Q: What is the target?

A: A DUF3060 domain-containing protein from Alphaproteobacteria, or possibly just one domain of it.

Q: Here is the target sequence: MAAIGLVAAVPALAFAQSGSAGTRSGATIDGVGQTLTVDCEGRAAVVSGTENEISFVGDCPSLTVTGTDNRIRIALRAGAPVNVSGVDNVVTWSTAGKARPRVSIQGVGNRVAPAR

And here is the starting design, a 66-residue minibinder: SAAERALKAFLRVLKIIESQPGEPNGNRVEEDEDDDYEPPYMTEEAGRRIAASALRTFLRALRAEQ

The two are predicted to dock like this:
């Protein structure tokens, strides 16, 4: 009988991440007024909260933003899709080379720019 | 509070969505910056998704304060 219960209690911050080679999950942020640094670890970056300031590291495969008033710095893989559909979000992206992300933007007042 | 901040953001989103017909949406993509003033408009579907997301954030923040 292979019953494995959930025994890990994680505080309100997602610092302890389960790393599984066979599992894909988003690095998902949906809180309010947080300041975080998140390693994507091959997962899609997703932001749907409000007034967060987030730095994504680890050459993220994609970014989706549907929140409001978020400030996001993100390291992206070459050609990564960036979909912004929110209000007053600021996304500053970088890649390891000269590649640019594929940006799709909807909503109001959003800004997507490369890191200088 | 987190709930109050999220509520204010949700209400602002609703006001913005109602005022959008005929207004530029003010988005900017730096490599695509353009002198002609034809930015994309917000679709009704996008407006609904944005409002729903803001509402969920508010409700989540409110529940966390209970």
């Amino acid at each position: 009988m292979a019953a494995i219960g959930l025994v890990a209690a994680v505080p309100a911050l997602a610092f302890a991440q389960s790393g599984s080679a066979g599992t894909r999950s988003g690095a998902t942020i949906d809180g309010v007024g947080q300041t975080l640094t998140v390693d994507c670890e091959g997962r899609a970056a997703v932001v749907s909260g409000t007034e967060n300031e987030i730095s994504f590291v680890g050459d993220c495969p994609s970014l989706t933003v549907t929140g409001t008033d978020n400030r996001i710095r993100i390291a992206l893989r070459a050609g990564a899709p960036v979909n912004v559909s929110g209000v007053d979000n600021v996304v500053t992206w970088s890649t390891a080379g000269k590649a640019r992300p594929r940006v799709s933007i909807q909503g109001v007042g959003n800004r997507v720019a490369p890191a200088r | 509070s987190a709930a109050e901040r999220a509520l204010k953001a949700f209400l602002r989103v609703l006001k913005i969505i109602e005022s959008q017909p005929g207004e530029p949406n003010g988005n900017r993509v730096e490599e695509d910056e353009d002198d002609d003033y034809e930015p994309p408009y917000m679709t009704e579907e996008a407006g609904r998704r944005i409002a729903a997301s803001a509402l969920r954030t508010f409700l989540r923040a409110l529940r966390a304060e209970q």

Where does it sit?

A: On a surface made mostly of loops, with some strand residues. The binder's first helix lies by target V32, E51, T68, D69, V87 and D88, its long loop follows target R100 to P114, and its second helix meets target D30, S48, T66 and G86. All the complexes are computer models, so every structure and outcome is a prediction and nothing is measured.

Q: Tell me plainly whether V13A/V29I helps or harms predicted binding.

A: It harms it badly. V13, on the first helix, rests against target T68 and V87, while loop residue V29 rests against target V103 and I105. The mutant has no reliable pose. Alanine may leave a gap, or isoleucine may crowd its neighbours, but the pair cannot be separated. The starting design remains the incumbent, the best so far.

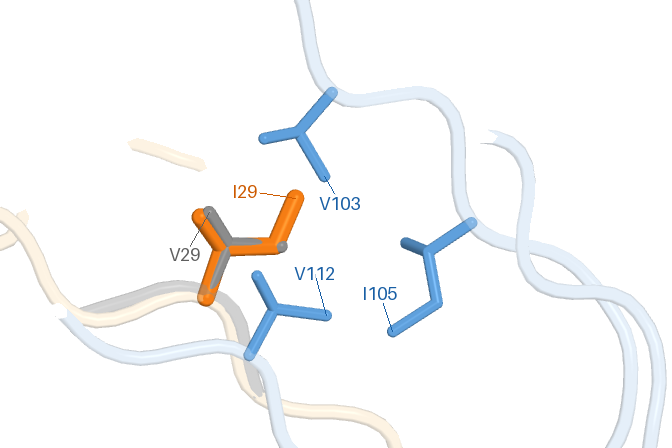
V29I is shown with target V103, I105 and V112, with the old side chain gray, the new one orange and target residues blue. These views use one predicted model apiece and draw its polar contacts as dashes; the text goes by what most predictions agree on, which may be fewer bonds.

Q: I'm worried Q20Y/V29Q might wreck binding. Should I be?

A: Yes, binding is predicted to worsen. On the first helix, Y20 keeps the glutamine's contact with target V108, but Q29 loses the valine's hold on target V103 and I105. The pose shifts, and binder E38 meets target I105 as binder N25 and N27 lose contacts. A polar amide probably suits that hydrophobic patch poorly, though the tyrosine may share the blame.

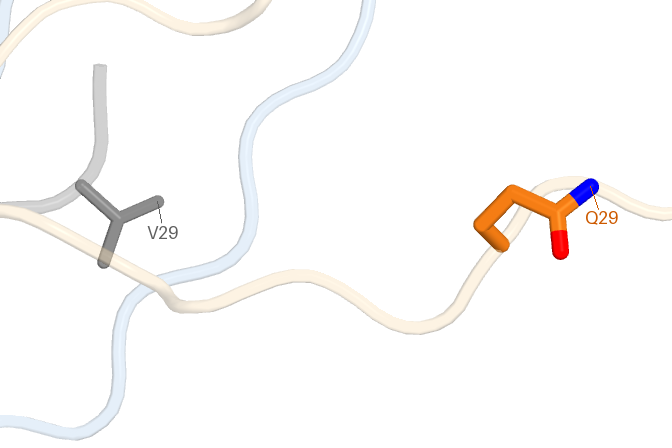
V29Q is shown with the old binder laid onto the new pose and no target residue near enough to draw.

Q: Does S53N improve binding to the target?

A: Yes, in the predictions. On the second helix, asparagine hydrogen-bonds to the backbone of target S48 and T66, as serine does. Its longer amide may reach them more comfortably. Elsewhere, binder N27 gains a hydrogen bond to the backbone of target Q106, while binder N25 leaves target V108 and binder E31 loses its salt bridge to target R100. This mutant becomes the incumbent.

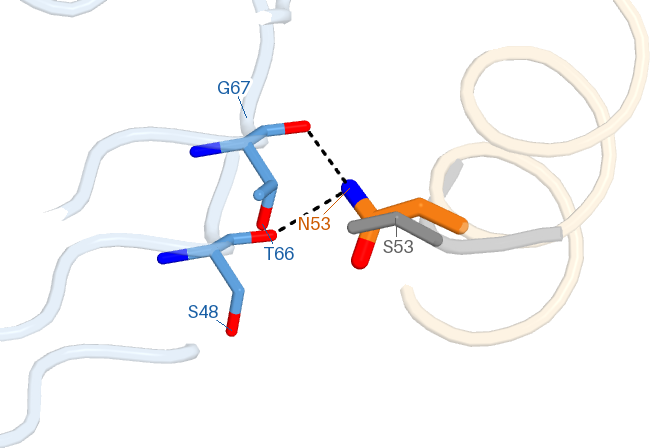
S53N is shown with target S48, T66 and G67.

Q: Does A2P cost us anything in binding?

A: No cost; predicted binding holds about level. Both residues touch target V32, and proline is generally tolerated at the start of a helix. Binder I50 loses a contact with target V87, to little apparent effect. The incumbent keeps A2.

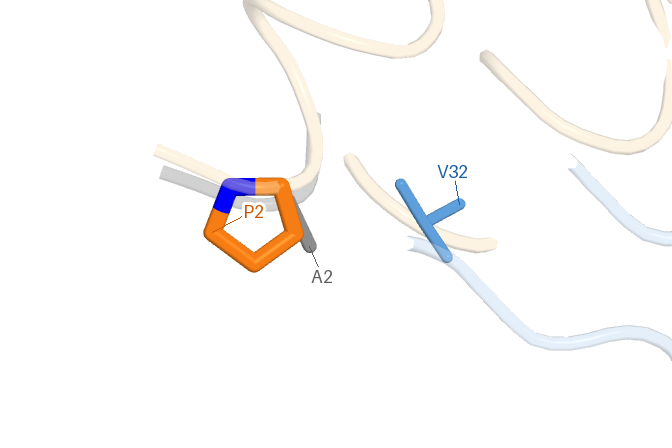
A2P is shown with target V32.

Q: Does D36Q/P39Y make this a weaker binder?

A: No, it is predicted to be a stronger one. Neither loop position touches the target consistently before or after, so the contacts don't explain it. Removing a charge from an acidic stretch, or freeing the backbone from proline, might help the loop settle. Neither mutation can be credited alone, and both join S53N in the incumbent.

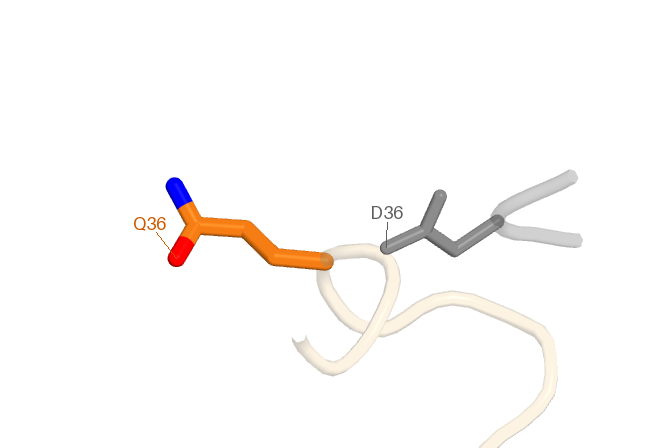
D36Q is shown with the old binder laid onto the new pose and no target residue within drawing range.

Q: Plainly, does E30A help or harm?

A: It harms predicted binding greatly. Alanine keeps this loop position's backbone hydrogen bond to target V112 and its contact with A113, although binder N27 loses its bond to target Q106. That hardly explains so large a drop. Glutamate may favor an extended backbone more than alanine does, or benefit from positive charge nearby on the target.

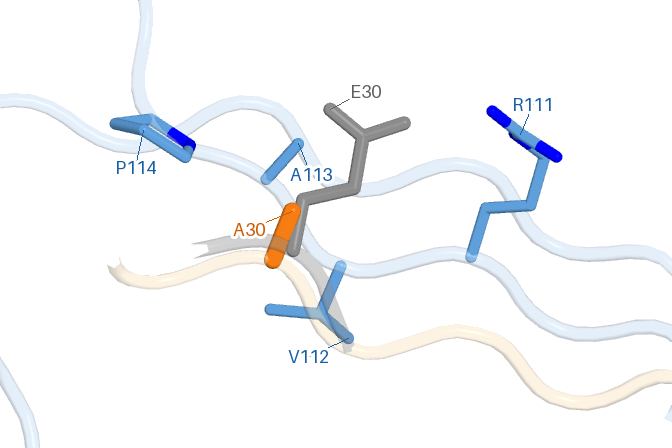
E30A is shown with target R111, V112, A113 and P114.

Q: Should I worry about R28Q/T57A?

A: Yes, predicted binding is much worse. In the loop, R28 pairs its backbone with target N110 and V112, despite sitting near the like charge of target R111. On the second helix, T57 hydrogen-bonds to the backbone of target S48. The mutant cannot be placed with confidence. Glutamine should ease the repulsion, whereas alanine lacks threonine's hydroxyl, but either mutation could be responsible.

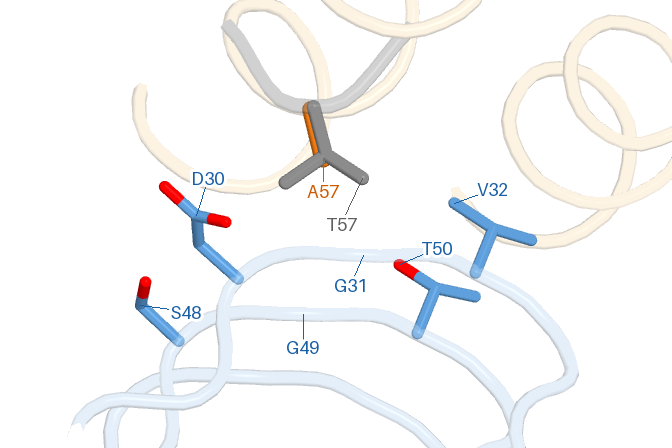
T57A is shown with target D30, G31, V32, S48, G49 and T50.

Q: Does E30H/E31A improve binding?

A: No, it makes modelled binding far worse. In the incumbent, E30 lies along target V112 and A113, while E31 touches target P114 and again forms a salt bridge with R100, plus a backbone hydrogen bond. Neither replacement keeps a lasting contact. The pose shifts, bringing binder D35, Q36 and Y37 to target R100, A113 and V103, respectively. The glutamates may together keep the loop in register.

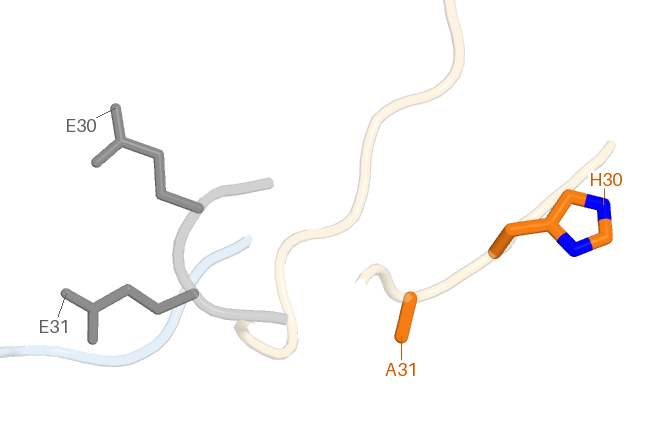
E30H/E31A is shown with the old binder laid onto the new pose and no target residue close enough to appear.

Q: Does R12H cost us any binding?

A: Yes, a great deal is predicted to be lost. From the first helix, R12 forms salt bridges with target D69 and D88. Histidine is shorter and mostly uncharged at neutral pH, so it probably cannot bridge them, and no dependable pose emerges.

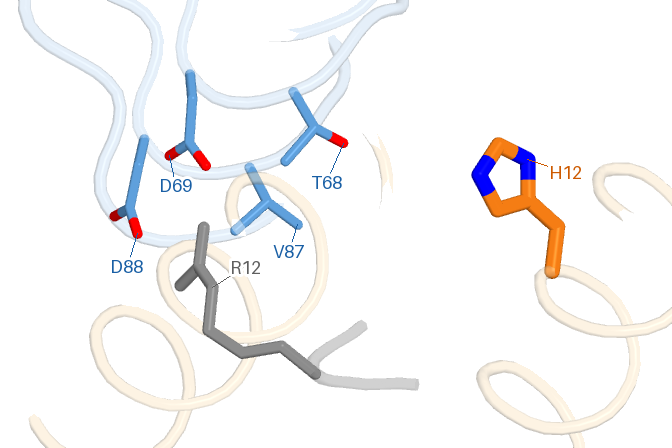
R12H is shown laid onto the earlier design's pose, with target T68, D69, V87 and D88.

Q: Does R12Q weaken the binder?

A: Yes, its predicted binding is far weaker, again without a trustworthy pose. Glutamine can donate hydrogen bonds but offers no charge to target D69 and D88. Together with histidine, this suggests that the site needs arginine's charge, its reach, or both.

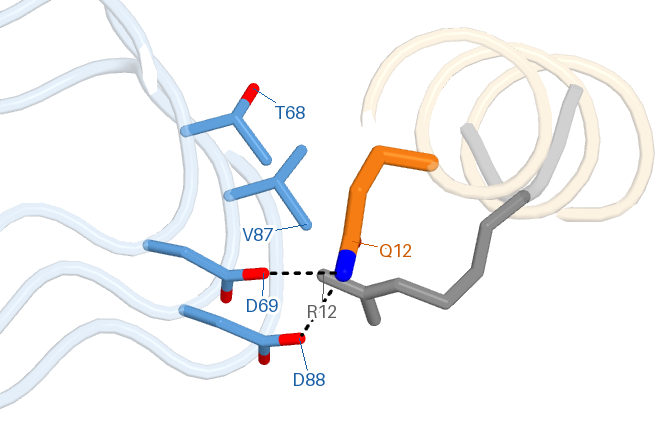
R12Q is shown with target T68, D69, V87 and D88.

Q: Tell me whether G26R helps or harms.

A: It harms predicted binding. Glycine and arginine alike only graze target G109 and N110. Binder N25 gains contacts with target G107 and V108, but binder N27 loses its bond to target Q106. Glycine may allow a loop shape that residues with side chains adopt less easily.

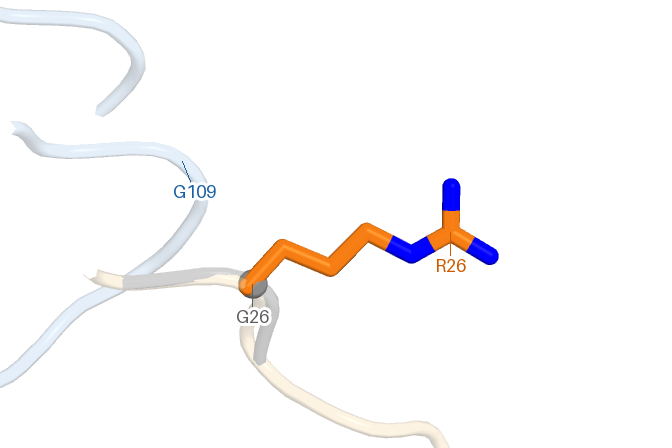
G26R is shown with target G109.

Q: I'm worried about N53Q/R63D. Should I be?

A: Yes, binding is expected to worsen. Q53 touches target S48 and keeps the hydrogen bond to its backbone, but loses the one to T66. Position 63, further along the second helix, has no lasting target contact either way. Binder N27 also loses target Q106, and binder R60 no longer nestles against target D30. Glutamine may be too long here, though the charge reversal could also matter.

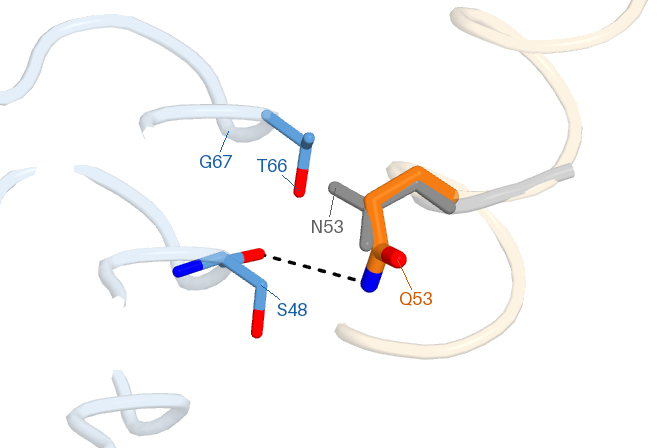
N53Q is shown with target S48, T66 and G67.

Q: Does I50W improve binding?

A: No, the prediction is far worse. I50, on the second helix, lies against target G86. A glycine lets a side chain approach the target's backbone closely, probably leaving too little room for tryptophan's rings. The mutant finds no convincing pose.

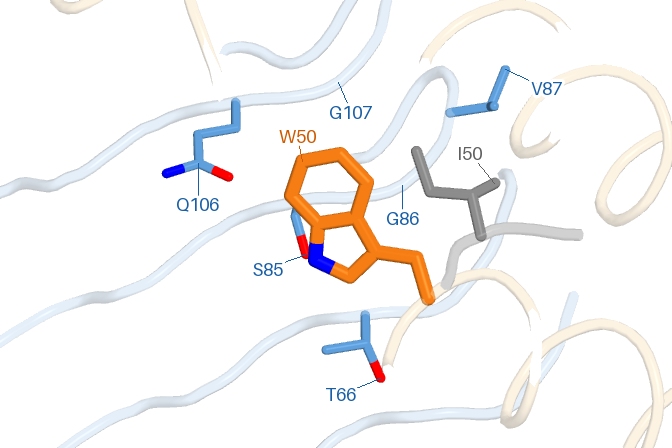
I50W is shown with target T66, S85, G86, V87, Q106 and G107.

Q: Does A61G cost us anything?

A: Yes, the predicted loss is large. A61 only brushes target V32, and glycine loses even that, while binder R5 moves against that valine. So small a contact explains little. Glycine's poor helix-forming tendency may instead loosen the second helix.

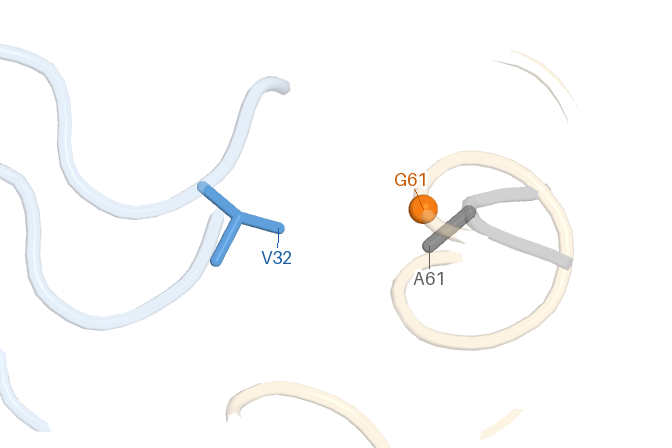
A61G is shown with target V32.

Q: Does E31D/M42I make it a weaker binder?

A: Yes, much weaker in the models. D31 keeps the salt bridge with target R100 and lies against it, but loses the backbone hydrogen bond there and the contact with target P114. Further along the loop, I42 touches target G107 and V108, as methionine does. Aspartate's shorter reach or isoleucine's branching could be at fault.

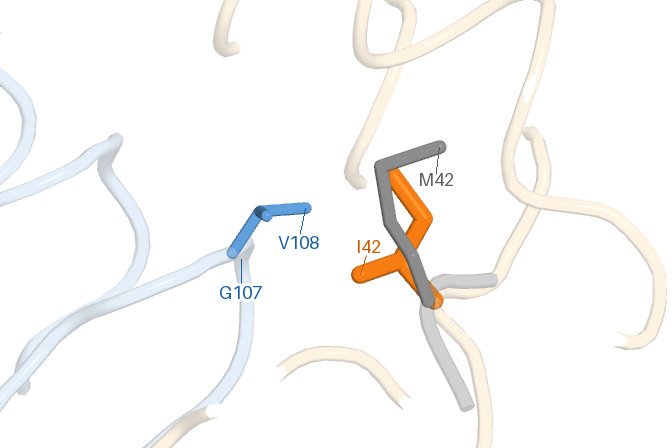
M42I is shown with target G107 and V108.

Q: Plainly, does G26V/E30D help or harm?

A: It harms predicted binding severely. Where glycine makes only glancing contact, V26 forms a backbone hydrogen bond with target G109, and binder N25 loses its own. The new binder D30 keeps the bond to target V112 but trades A113 for P114. Binder N25 gains target V108 as Q20 loses it, and binder N27 loses target Q106. The loop seems to sit differently, and since other replacements at each position also fare poorly, both may contribute.

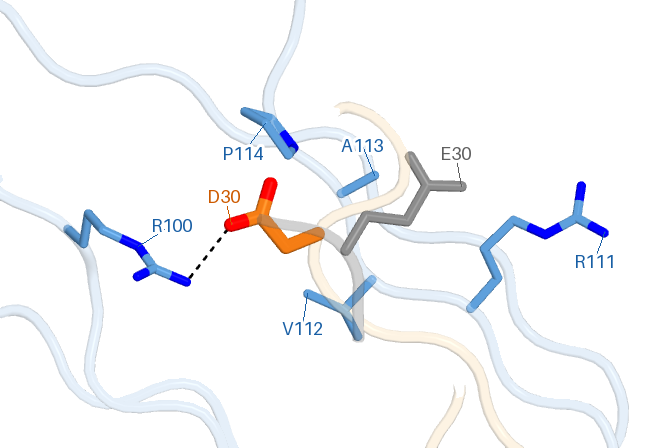
E30D is shown with target R100, R111, V112, A113 and P114.

Q: Which design is best overall?

A: The incumbent carrying D36Q/P39Y/S53N, which has a confidently modelled interface and is predicted to bind far better than the start. Its sequence is: SAAERALKAFLRVLKIIESQPGEPNGNRVEEDEDDQYEYPYMTEEAGRRIAANALRTFLRALRAEQ

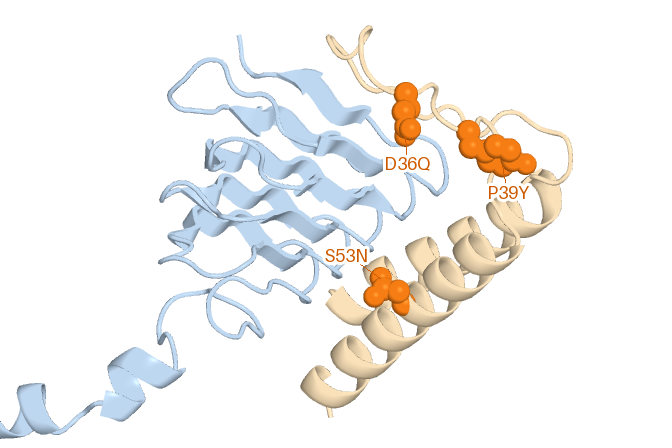
The whole final complex is shown with the target pale blue, the binder pale orange and the side chains that differ from the start as orange spheres.

Q: What does this target want from a binder?

A: The predictions favor a long, positive side chain at binder position 12, facing target D69 and D88, and asparagine at 53, bonding to the backbone of target S48 and T66. They favor a moderately sized hydrophobic residue at 50 and helix-friendly alanine at 61. In the loop they favor glycine at 26 and glutamate at 30, with binder N27 to E31 running along the target's 100 to 114 stretch and the backbones pairing at target N110 and V112.

Evidence from paired mutations is less certain. It supports keeping binder V13, V29 and M42 on hydrophobic patches, E31 by target R100 and T57 by target S48, and adopting Q36 with Y39. The models argue against removing the charge at 12, replacing glutamate at 30, or adding bulk at 26 or 50. Even a mutation that keeps the same contact partners can lower predicted binding.